# Nanobody substitutions at the surface of an MD-2-related lipid-recognition protein

## The starting interface

The target is an MD-2-related lipid-recognition domain-containing protein from Delphacidae, possibly a single domain of it. All complexes described here are models, and the binding outcomes are predicted from them rather than measured.

Target sequence: MNVLQLDSIFKVPVATLFLAALLQLHVTYVNGITNVKSCPKEKTVAEGSVNVSTCEKLPCKLKHGTEVTIEMRFTPEENVTSVSNNIFAYVASIPLPWIGQDGLRVCDKIYNEDGATLANCPLTAGKEYLYKNSFDILRIYPTIPVKVHWALLDQKRKALTCFEMDARITA

Starting nanobody: DVQLQESGGGLVQAGGSLRLSCAASGSILSFWTIGWWRQAPGKEREFVARILGGSDIKLADSVKGRFTISIDSAENTLALQMNRLKPEDTAVYYCFAYFGDSYWGQGTQVTVSS

Folding the sequences together gives this model.
Amino acid sequence: MNVLQLDSIFKVPVATLFLAALLQLHVTYVNGITNVKSCPKEKTVAEGSVNVSTCEKLPCKLKHGTEVTIEMRFTPEENVTSVSNNIFAYVASIPLPWIGQDGLRVCDKIYNEDGATLANCPLTAGKEYLYKNSFDILRIYPTIPVKVHWALLDQKRKALTCFEMDARITA
Amino acid sequence: DVQLQESGGGLVQAGGSLRLSCAASGSILSFWTIGWWRQAPGKEREFVARILGGSDIKLADSVKGRFTISIDSAENTLALQMNRLKPEDTAVYYCFAYFGDSYWGQGTQVTVSS
């Protein structure tokens, strides 16, 4: 008689295990994914293609005196001969270029799919690449909320990828 | 340290199927990119398939419609289902993971006889 009641008790632990498994599924990919938005009028950001260090949740905290790394996977639609970055911080809707980063040629920051071997330019249409860069959060930056705009532009200044994310510069 | 171990390689006749598995020493879901590459004799290593951010799948054109990549989160493994195999699929298949650094398995031989 009690053996059948043990089967009922056993089912309760199984239901608990399913709930725990569902919670694990809802927390998948917290590491290595920054939930950014595509730039307005640009439809180039694939889901899960952007990783900004320390930015698992938005708004992203950009702490003074730290180095932040950014990685983006992208696939050019056409052959690319050069790549430059286009980086702004919006403060109260006013675009401010990211000094020391905006407008740089970044071919030397582009890796093949393995993330280890330098691709450099030129890039082949249809092949996936990894952009890696880092930047310092200077202590002279004001401690304010910003919206970060980050694009990679080809030789024709067309976006290869472009994302926006909410951030806060902190002390 | 990250360790990746492939299994499931072997000899198969053309038109046959194989399923490769890759076990990781840590959680396979913690990698930003996980996938499969292959290297045929005398050729450079080439991309086969990957999962990005746990959900975005890309396959090489040469394997689209024949190969399927998936994660088994309960077993903590990455799988490659290879159907309708051709002699040109003969290669060493490597499990690959990326999160800050690149990690490679030792490889498993797949041989497709005509």
């Amino acid at each position: 008689m009690n053996v059948l009641q043990l089967d009922s008790i056993f089912k309760v632990p199984v239901a608990t295990l399913f709930l725990a498994a569902l919670l694990q599924l809802h927390v998948t990919y917290v590491n290595g994914i920054t939930n950014v938005k595509s730039c307005p009028k640009e439809k180039t950001v694939a889901e899960g293609s952007v990783n900004v260090s320390t930015c698992e949740k938005l708004p992203c905290k950009l702490k003074h005196g730290t180095e932040v790394t950014i990685e983006m996977r992208f696939t050019p639609e056409e052959n690319v001969t050069s790549v430059s970055n286009n980086i702004f911080a919006y403060v109260a809707s006013i675009p401010l270029p990211w000094i020391g980063q905006d407008g740089l040629r970044v071919c030397d920051k582009i890796y093949n799919e393995d993330g280890a071997t330098l691709a450099n330019c030129p890039l082949t249409a249809g092949k996936e690449y990894l952009y890696k860069n880092s930047f310092d959060i200077l202590r002279i930056y004001p401690t304010i909320p910003v919206k970060v705009h980050w694009a990679l532009l080809d030789q024709k200044r067309k976006a290869l990828t472009c994302f926006e994310m909410d951030a806060r510069i902190t002390a | 340290d990250v360790q990746l171990q492939e299994s499931g390689g072997g000899l198969v006749q053309a038109g046959g199927s194989l399923r490769l598995s890759c076990a990781a020493s840590g959680s396979i879901l913690s990698f930003w990119t996980i996938g499969w590459w292959r290297q045929a004799p005398g050729k450079e290593r080439e991309f086969v398939a990957r999962i990005l951010g746990g959900s975005d799948i890309k396959l090489a054109d040469s394997v689209k419609g024949r190969f399927t990549i998936s994660i088994d989160s309960a077993e903590n493994t990455l799988a490659l289902q290879m159907n309708r195999l051709k002699p040109e699929d003969t290669a060493v298949y490597y499990c690959f993971a990326y999160f800050g650094d690149s990690y490679w398995g030792q490889g498993t031989q797949v041989t497709v006889s005509s």

Residues are numbered sequentially along each chain, without an antibody numbering scheme. In CDR1, binder W32 lies against target G32, S49, V50, N51, E71, M72, R73 and L130 and hydrogen bonds to the G48 backbone. Binder T33 hydrogen bonds to target R73. In CDR2, R50 forms a salt bridge with target E128, L52 rests on target G48, S49 and R73, and K58 hydrogen bonds to the target's G126 backbone.

In CDR3, Y98 hydrogen bonds to target E71 and K132, and F99 covers target N31 and G32. Binder W37, F96 and S102 meet the target's acidic E113–D114 loop. Each design is built on and compared with the incumbent, the best design so far. All substitutions are in the binder.

## The CDR3 flank and the patch around target R73

S102T is predicted to leave binding essentially unchanged. Threonine retains a hydroxyl and the hydrogen bond to the target's D114 backbone, while elsewhere binder Y98 loses its bond to target K132. The starting design remains the incumbent.

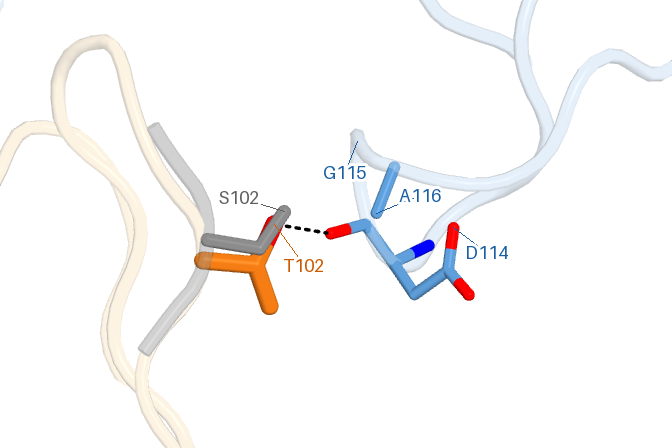
S102T beside target D114, G115 and A116, with the old side chain in gray, the new one in orange and target residues in blue. Throughout, dashed lines are the polar contacts of just the one model drawn; the discussion ignores those that don't recur across predictions.

Together, W32I and L52Y are predicted to diminish binding sharply, and the design has no reliable modeled placement. Isoleucine probably cannot cover the broad surface beneath the tryptophan, and tyrosine may crowd the leucine's site by target G48, S49 and R73. Their effects cannot be separated, and neither is kept.

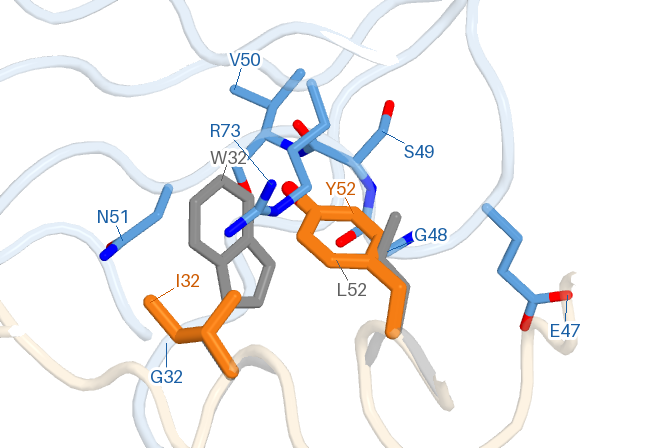
W32I and L52Y laid onto the incumbent's pose, near target G48, S49, N51 and R73.

Pairing W32I with T33Y is predicted to diminish binding, again with an uncertain pose. Besides removing the indole, this design replaces the small residue bonded to target R73 with a ring whose hydroxyl lies much farther out. Either change could disturb the patch, and the incumbent stands.

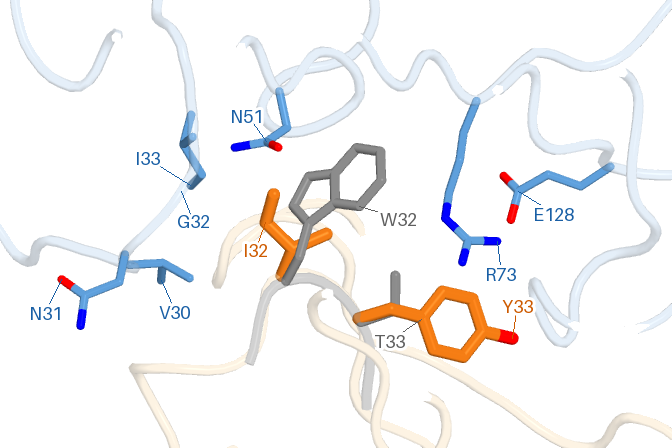
W32I and T33Y with target G32, N51, R73 and E128.

## Around target V30 and E71

L29T with G100R is predicted to boost binding. Position 29 stays peripheral, shifting from a light touch on target T28 and Y29 to one on V30 and N31. Where glycine had no stable contact, R100 forms a salt bridge with target E71, hydrogen bonds to N51 and T69, and lies against S53. Binder S102 loses its bond to the target's D114 backbone. The long, positive arginine is the likelier source of the gain, although it is not tested alone. Both substitutions enter the incumbent.

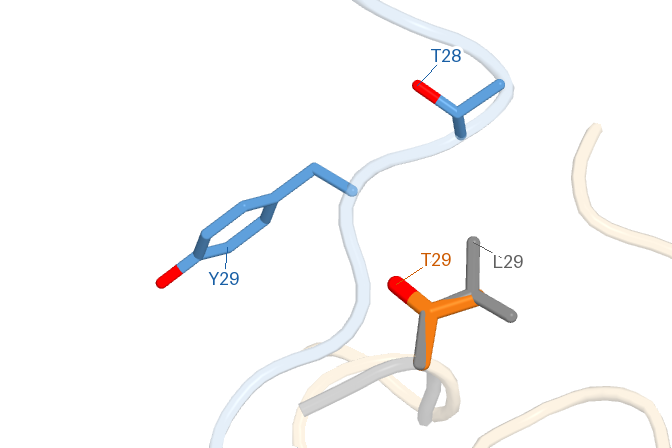
L29T near target T28 and Y29.

The combination of S30H, G53F, G54Y and Y98N is predicted to diminish binding greatly and yields no dependable pose. The serine and glycines only graze the target, around V30, N31, I33 and G48, and rings may not fit there. Asparagine also removes the ring that rests on target E71, G115 and L130, and may be too short to keep the E71 hydrogen bond. The design is set aside.

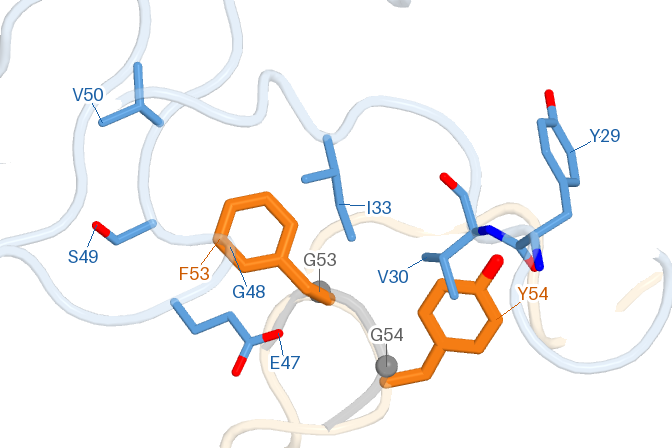
G53F and G54Y laid onto the incumbent's pose, near target V30, I33 and G48.

With T29M, predicted binding stays about level. Methionine brushes target Y29 as well as V30 and N31 but makes no firm contact, consistent with a position at the rim. T29 is retained.

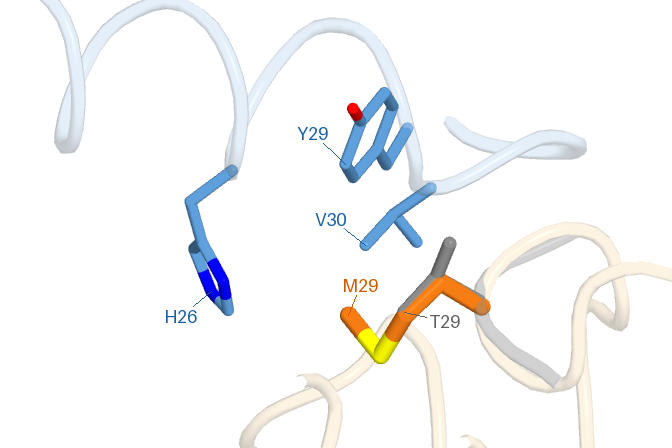
T29M near target H26, Y29 and V30.

## The acidic loop at target E113 and D114

S102T, now in the background containing T29 and R100, is predicted to boost binding. The incumbent's serine only skims target D114 and A116, whereas threonine restores the hydrogen bond to the D114 backbone. Its branched side chain may hold the hydroxyl in a more useful orientation. This would also explain its earlier neutrality, when serine already made the bond. T102 is carried forward.

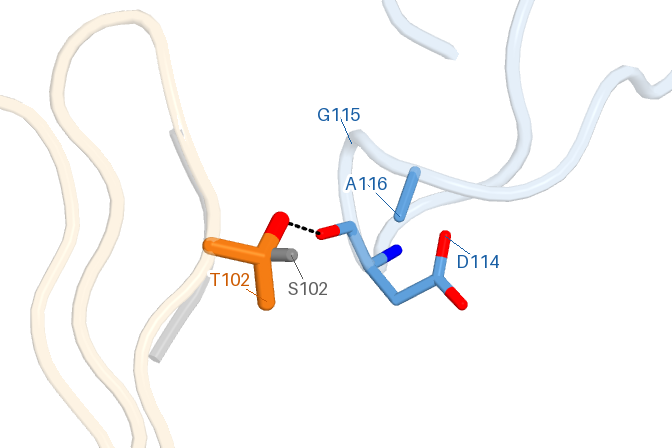
S102T beside target D114, G115 and A116.

A design combining G53N, D56S, K58R and F96L is predicted to boost binding further. N53 settles against target I33 and G48, which glycine only grazed. S56 makes no stable contact, but removes a negative charge from the vicinity of target E47. K58 had only loose contact with target G126, K127 and E128 in the incumbent, whereas R58 forms a salt bridge with E113 and lies against E128. L96 preserves the phenylalanine's contact with target D114.

Elsewhere, binder R50 gains a salt bridge to target E113, T102 meets A116 and W104 meets D114, while F99 loses its contact with N31. Better charge complementarity is a plausible explanation, though no single substitution can be credited. All four pass into the new incumbent.

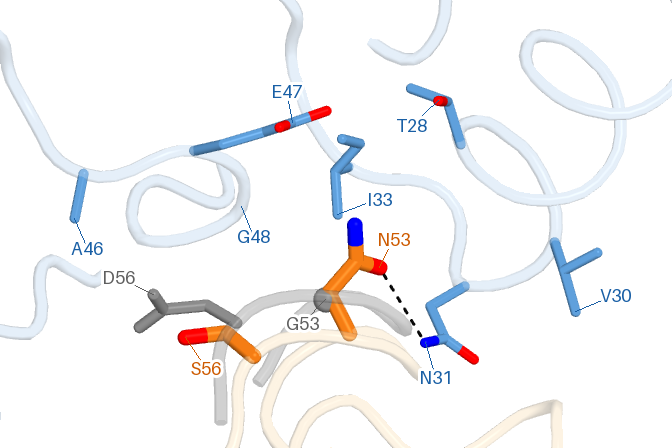
G53N and D56S near target I33, A46, E47 and G48.

S30Y and T102N together are predicted to diminish binding. Y30 finds no stable partner where serine brushed target N31. N102 keeps the bond to the target's D114 backbone but loses the contact with A116, and binder L52 and W104 lose their contacts with target R73 and D114, respectively. The hydrogen bond may therefore be only part of what threonine offers. Neither substitution is adopted.

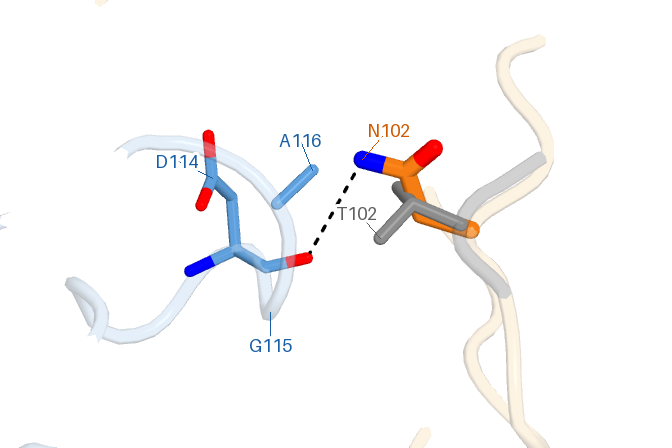
T102N beside target D114, G115 and A116.

## The surface spanning target E113, E128 and L130

For T29A, G54K, R58D and Y98A combined, the prediction is greatly diminished binding, with no credible pose. Positions 29 and 54 have little or no contact to lose. D58, however, would put a negative charge by target E113 and E128, and A98 removes both the hydrogen bond to target E71 and the ring against G115, L130 and K132. These two are the likelier causes, and the incumbent is unchanged.

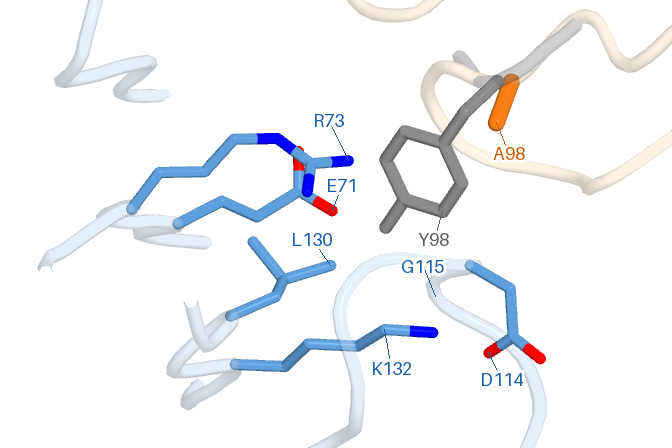
Y98A laid onto the incumbent's pose, near target E71, G115, L130 and K132.

W32Y, R50E, Y98F and T102S are jointly predicted to diminish binding severely, leaving the placement unresolved. Three are conservative, yet they remove the indole, the hydroxyl bonded to target E71 and the threonine methyl group at the contact with target A116. R50E reverses a charge paired with target E113 and E128, which would be expected to cause repulsion. The individual costs are unknown, and none is kept.

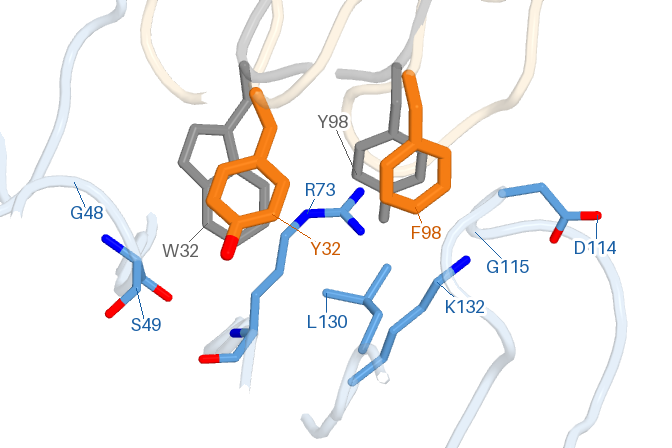
W32Y and Y98F laid onto the incumbent's pose, near target G48, R73, L130 and K132.

R58H alone is predicted to diminish binding sharply, and no trustworthy pose emerges. Histidine is shorter than arginine and mostly uncharged at neutral pH, so it probably cannot sustain the salt bridge to target E113 or the contact with E128. R58 stays.

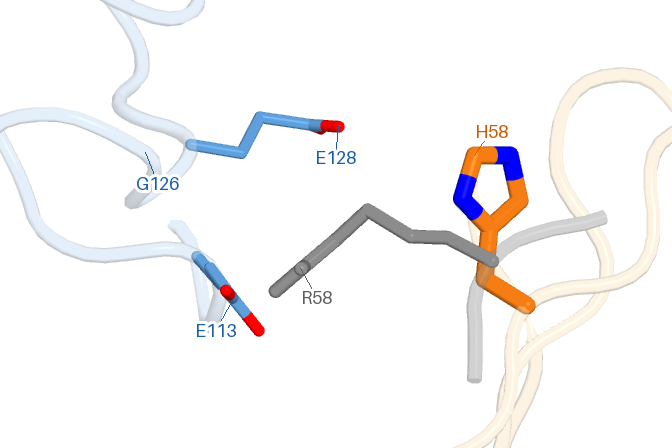
R58H with target E113, G126 and E128.

F31K with R58K is also predicted to diminish binding greatly, without a settled pose. Lysine keeps the charge at position 58 but lacks arginine's broad guanidinium group for engaging target E113. Earlier incumbents did bind in the models with K58, however, and F31 has no stable target contact, so contacts alone do not explain the size of the loss. F31 may help shape CDR1. The design is dropped.

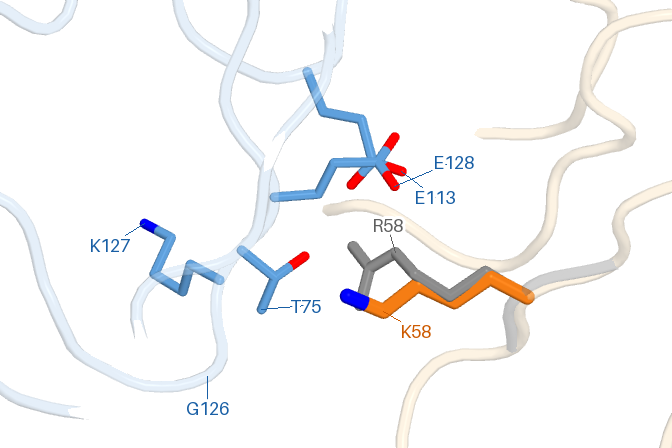
R58K laid onto the incumbent's pose, near target E113, G126, K127 and E128.

## The region around target I33 and G48

F31Y and N53R in combination are predicted to diminish binding. Like phenylalanine, Y31 has no stable target contact. R53 still touches target I33 but loses the asparagine's contact with G48, suggesting that a compact side chain fits this site better. The incumbent holds.

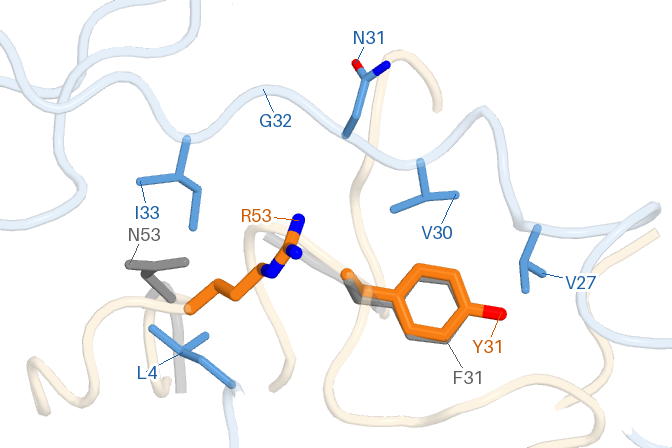
N53R and F31Y near target V30, N31 and I33, with the old binder laid onto the new pose.

Greatly diminished binding is predicted for the design carrying W32N, N53K, L96T and Y98N, which cannot be placed reliably. Small amides replace both aromatic residues that lie against target E71 and L130, probably sacrificing much of the packing. Lysine also lengthens the side chain by target I33 and G48, and threonine shortens the one against target D114. None is carried forward.

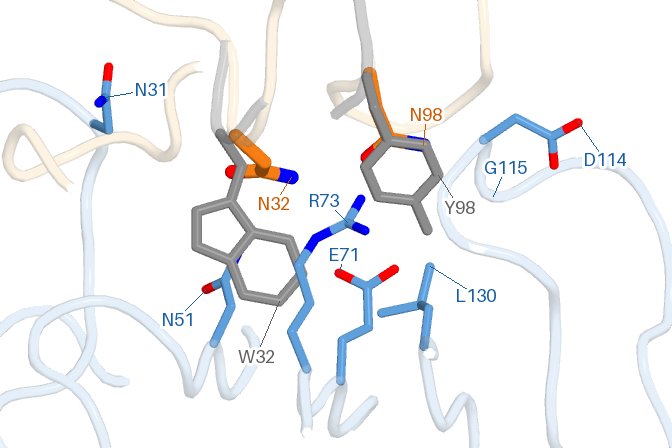
W32N and Y98N laid onto the incumbent's pose, near target N51, E71, G115 and L130.

T29S, W32I, N53G and R58K together are predicted to diminish binding steeply, with the pose again in doubt. T29S changes only a peripheral residue, but the reversions at 53 and 58 remove the side chains that meet target I33, G48 and E113. W32I once more takes the indole from the target's strands. The losses may compound, and the incumbent remains.

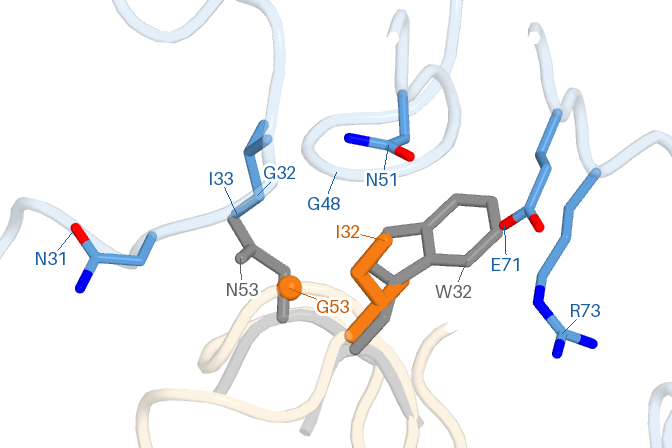
W32I and N53G with target I33, G48, N51, E71 and R73.

On its own, W32D is predicted to diminish binding drastically and gives no convincing pose. Aspartate cannot reproduce the indole's broad packing or donate a side-chain hydrogen bond to the target's G48 backbone, and it brings a negative charge toward target E71. This isolates position 32 as sensitive, and W32 is retained.

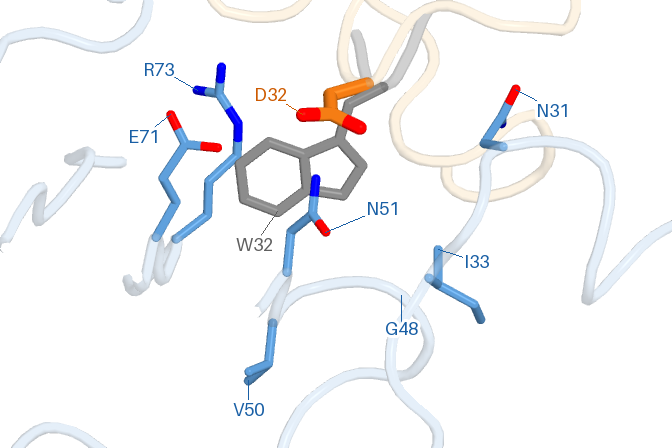
W32D laid onto the incumbent's pose, near target G48, V50, N51, E71 and R73.

The set L52Y, N53G, L96F and T102D is predicted to diminish binding strongly, with no secure placement. G53 and F96 both occurred in earlier incumbents, which points tentatively to the other two substitutions. Tyrosine may be too bulky against target R73, and aspartate replaces the hydroxyl bonded to the target's D114 backbone with a negative charge beside an acidic loop. The design is not adopted.

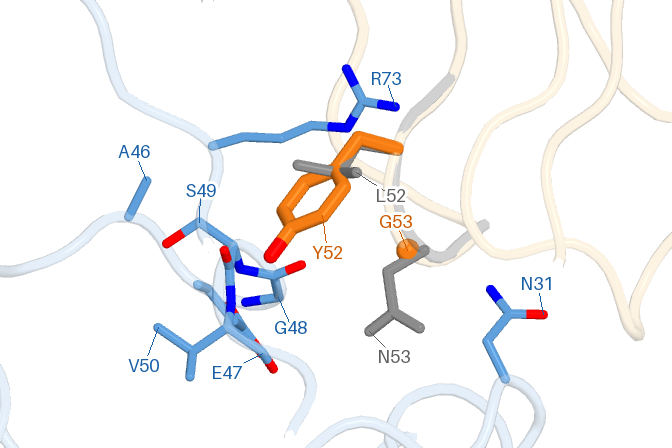
L52Y and N53G laid onto the incumbent's pose, near target G48, S49 and R73.

## The resulting complex

The best design overall carries L29T, G53N, D56S, K58R, F96L, G100R and S102T. It is predicted to bind far better than the starting nanobody, and its interface is modeled with confidence.

Final nanobody: DVQLQESGGGLVQAGGSLRLSCAASGSITSFWTIGWWRQAPGKEREFVARILNGSSIRLADSVKGRFTISIDSAENTLALQMNRLKPEDTAVYYCLAYFRDTYWGQGTQVTVSS

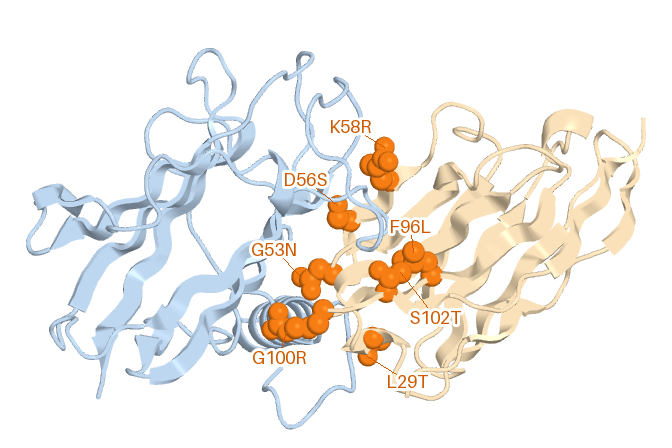
The final complex, with the target in pale blue, the binder in pale orange and side chains that differ from the start as orange spheres.

## What the target wants

The predictions favor an aromatic center, with binder W32 spread over the target surface around N51, E71 and R73, and Y98 bonded to target E71 and resting on L130 and K132. Every design that alters either fares worse, although only W32 is changed in isolation. Around this center they favor long, positive side chains: binder R50 and R58 toward target E113 and E128, and R100 toward target E71.

Modestly sized binder residues complete the modeled fit, with T33 and L52 at target R73, N53 at I33 and G48, L96 at D114, and T102 at the D114 backbone and A116. Framework residues W37, F47 and W104 also pack against the acidic loop, while position 29 appears tolerant.

The predictions argue against shrinking the aromatic center, shortening R58 or placing negative charge opposite the target's acidic residues. Less firmly, because these changes occur only in combinations, they also disfavor bulky side chains at binder positions 33, 52 and 53.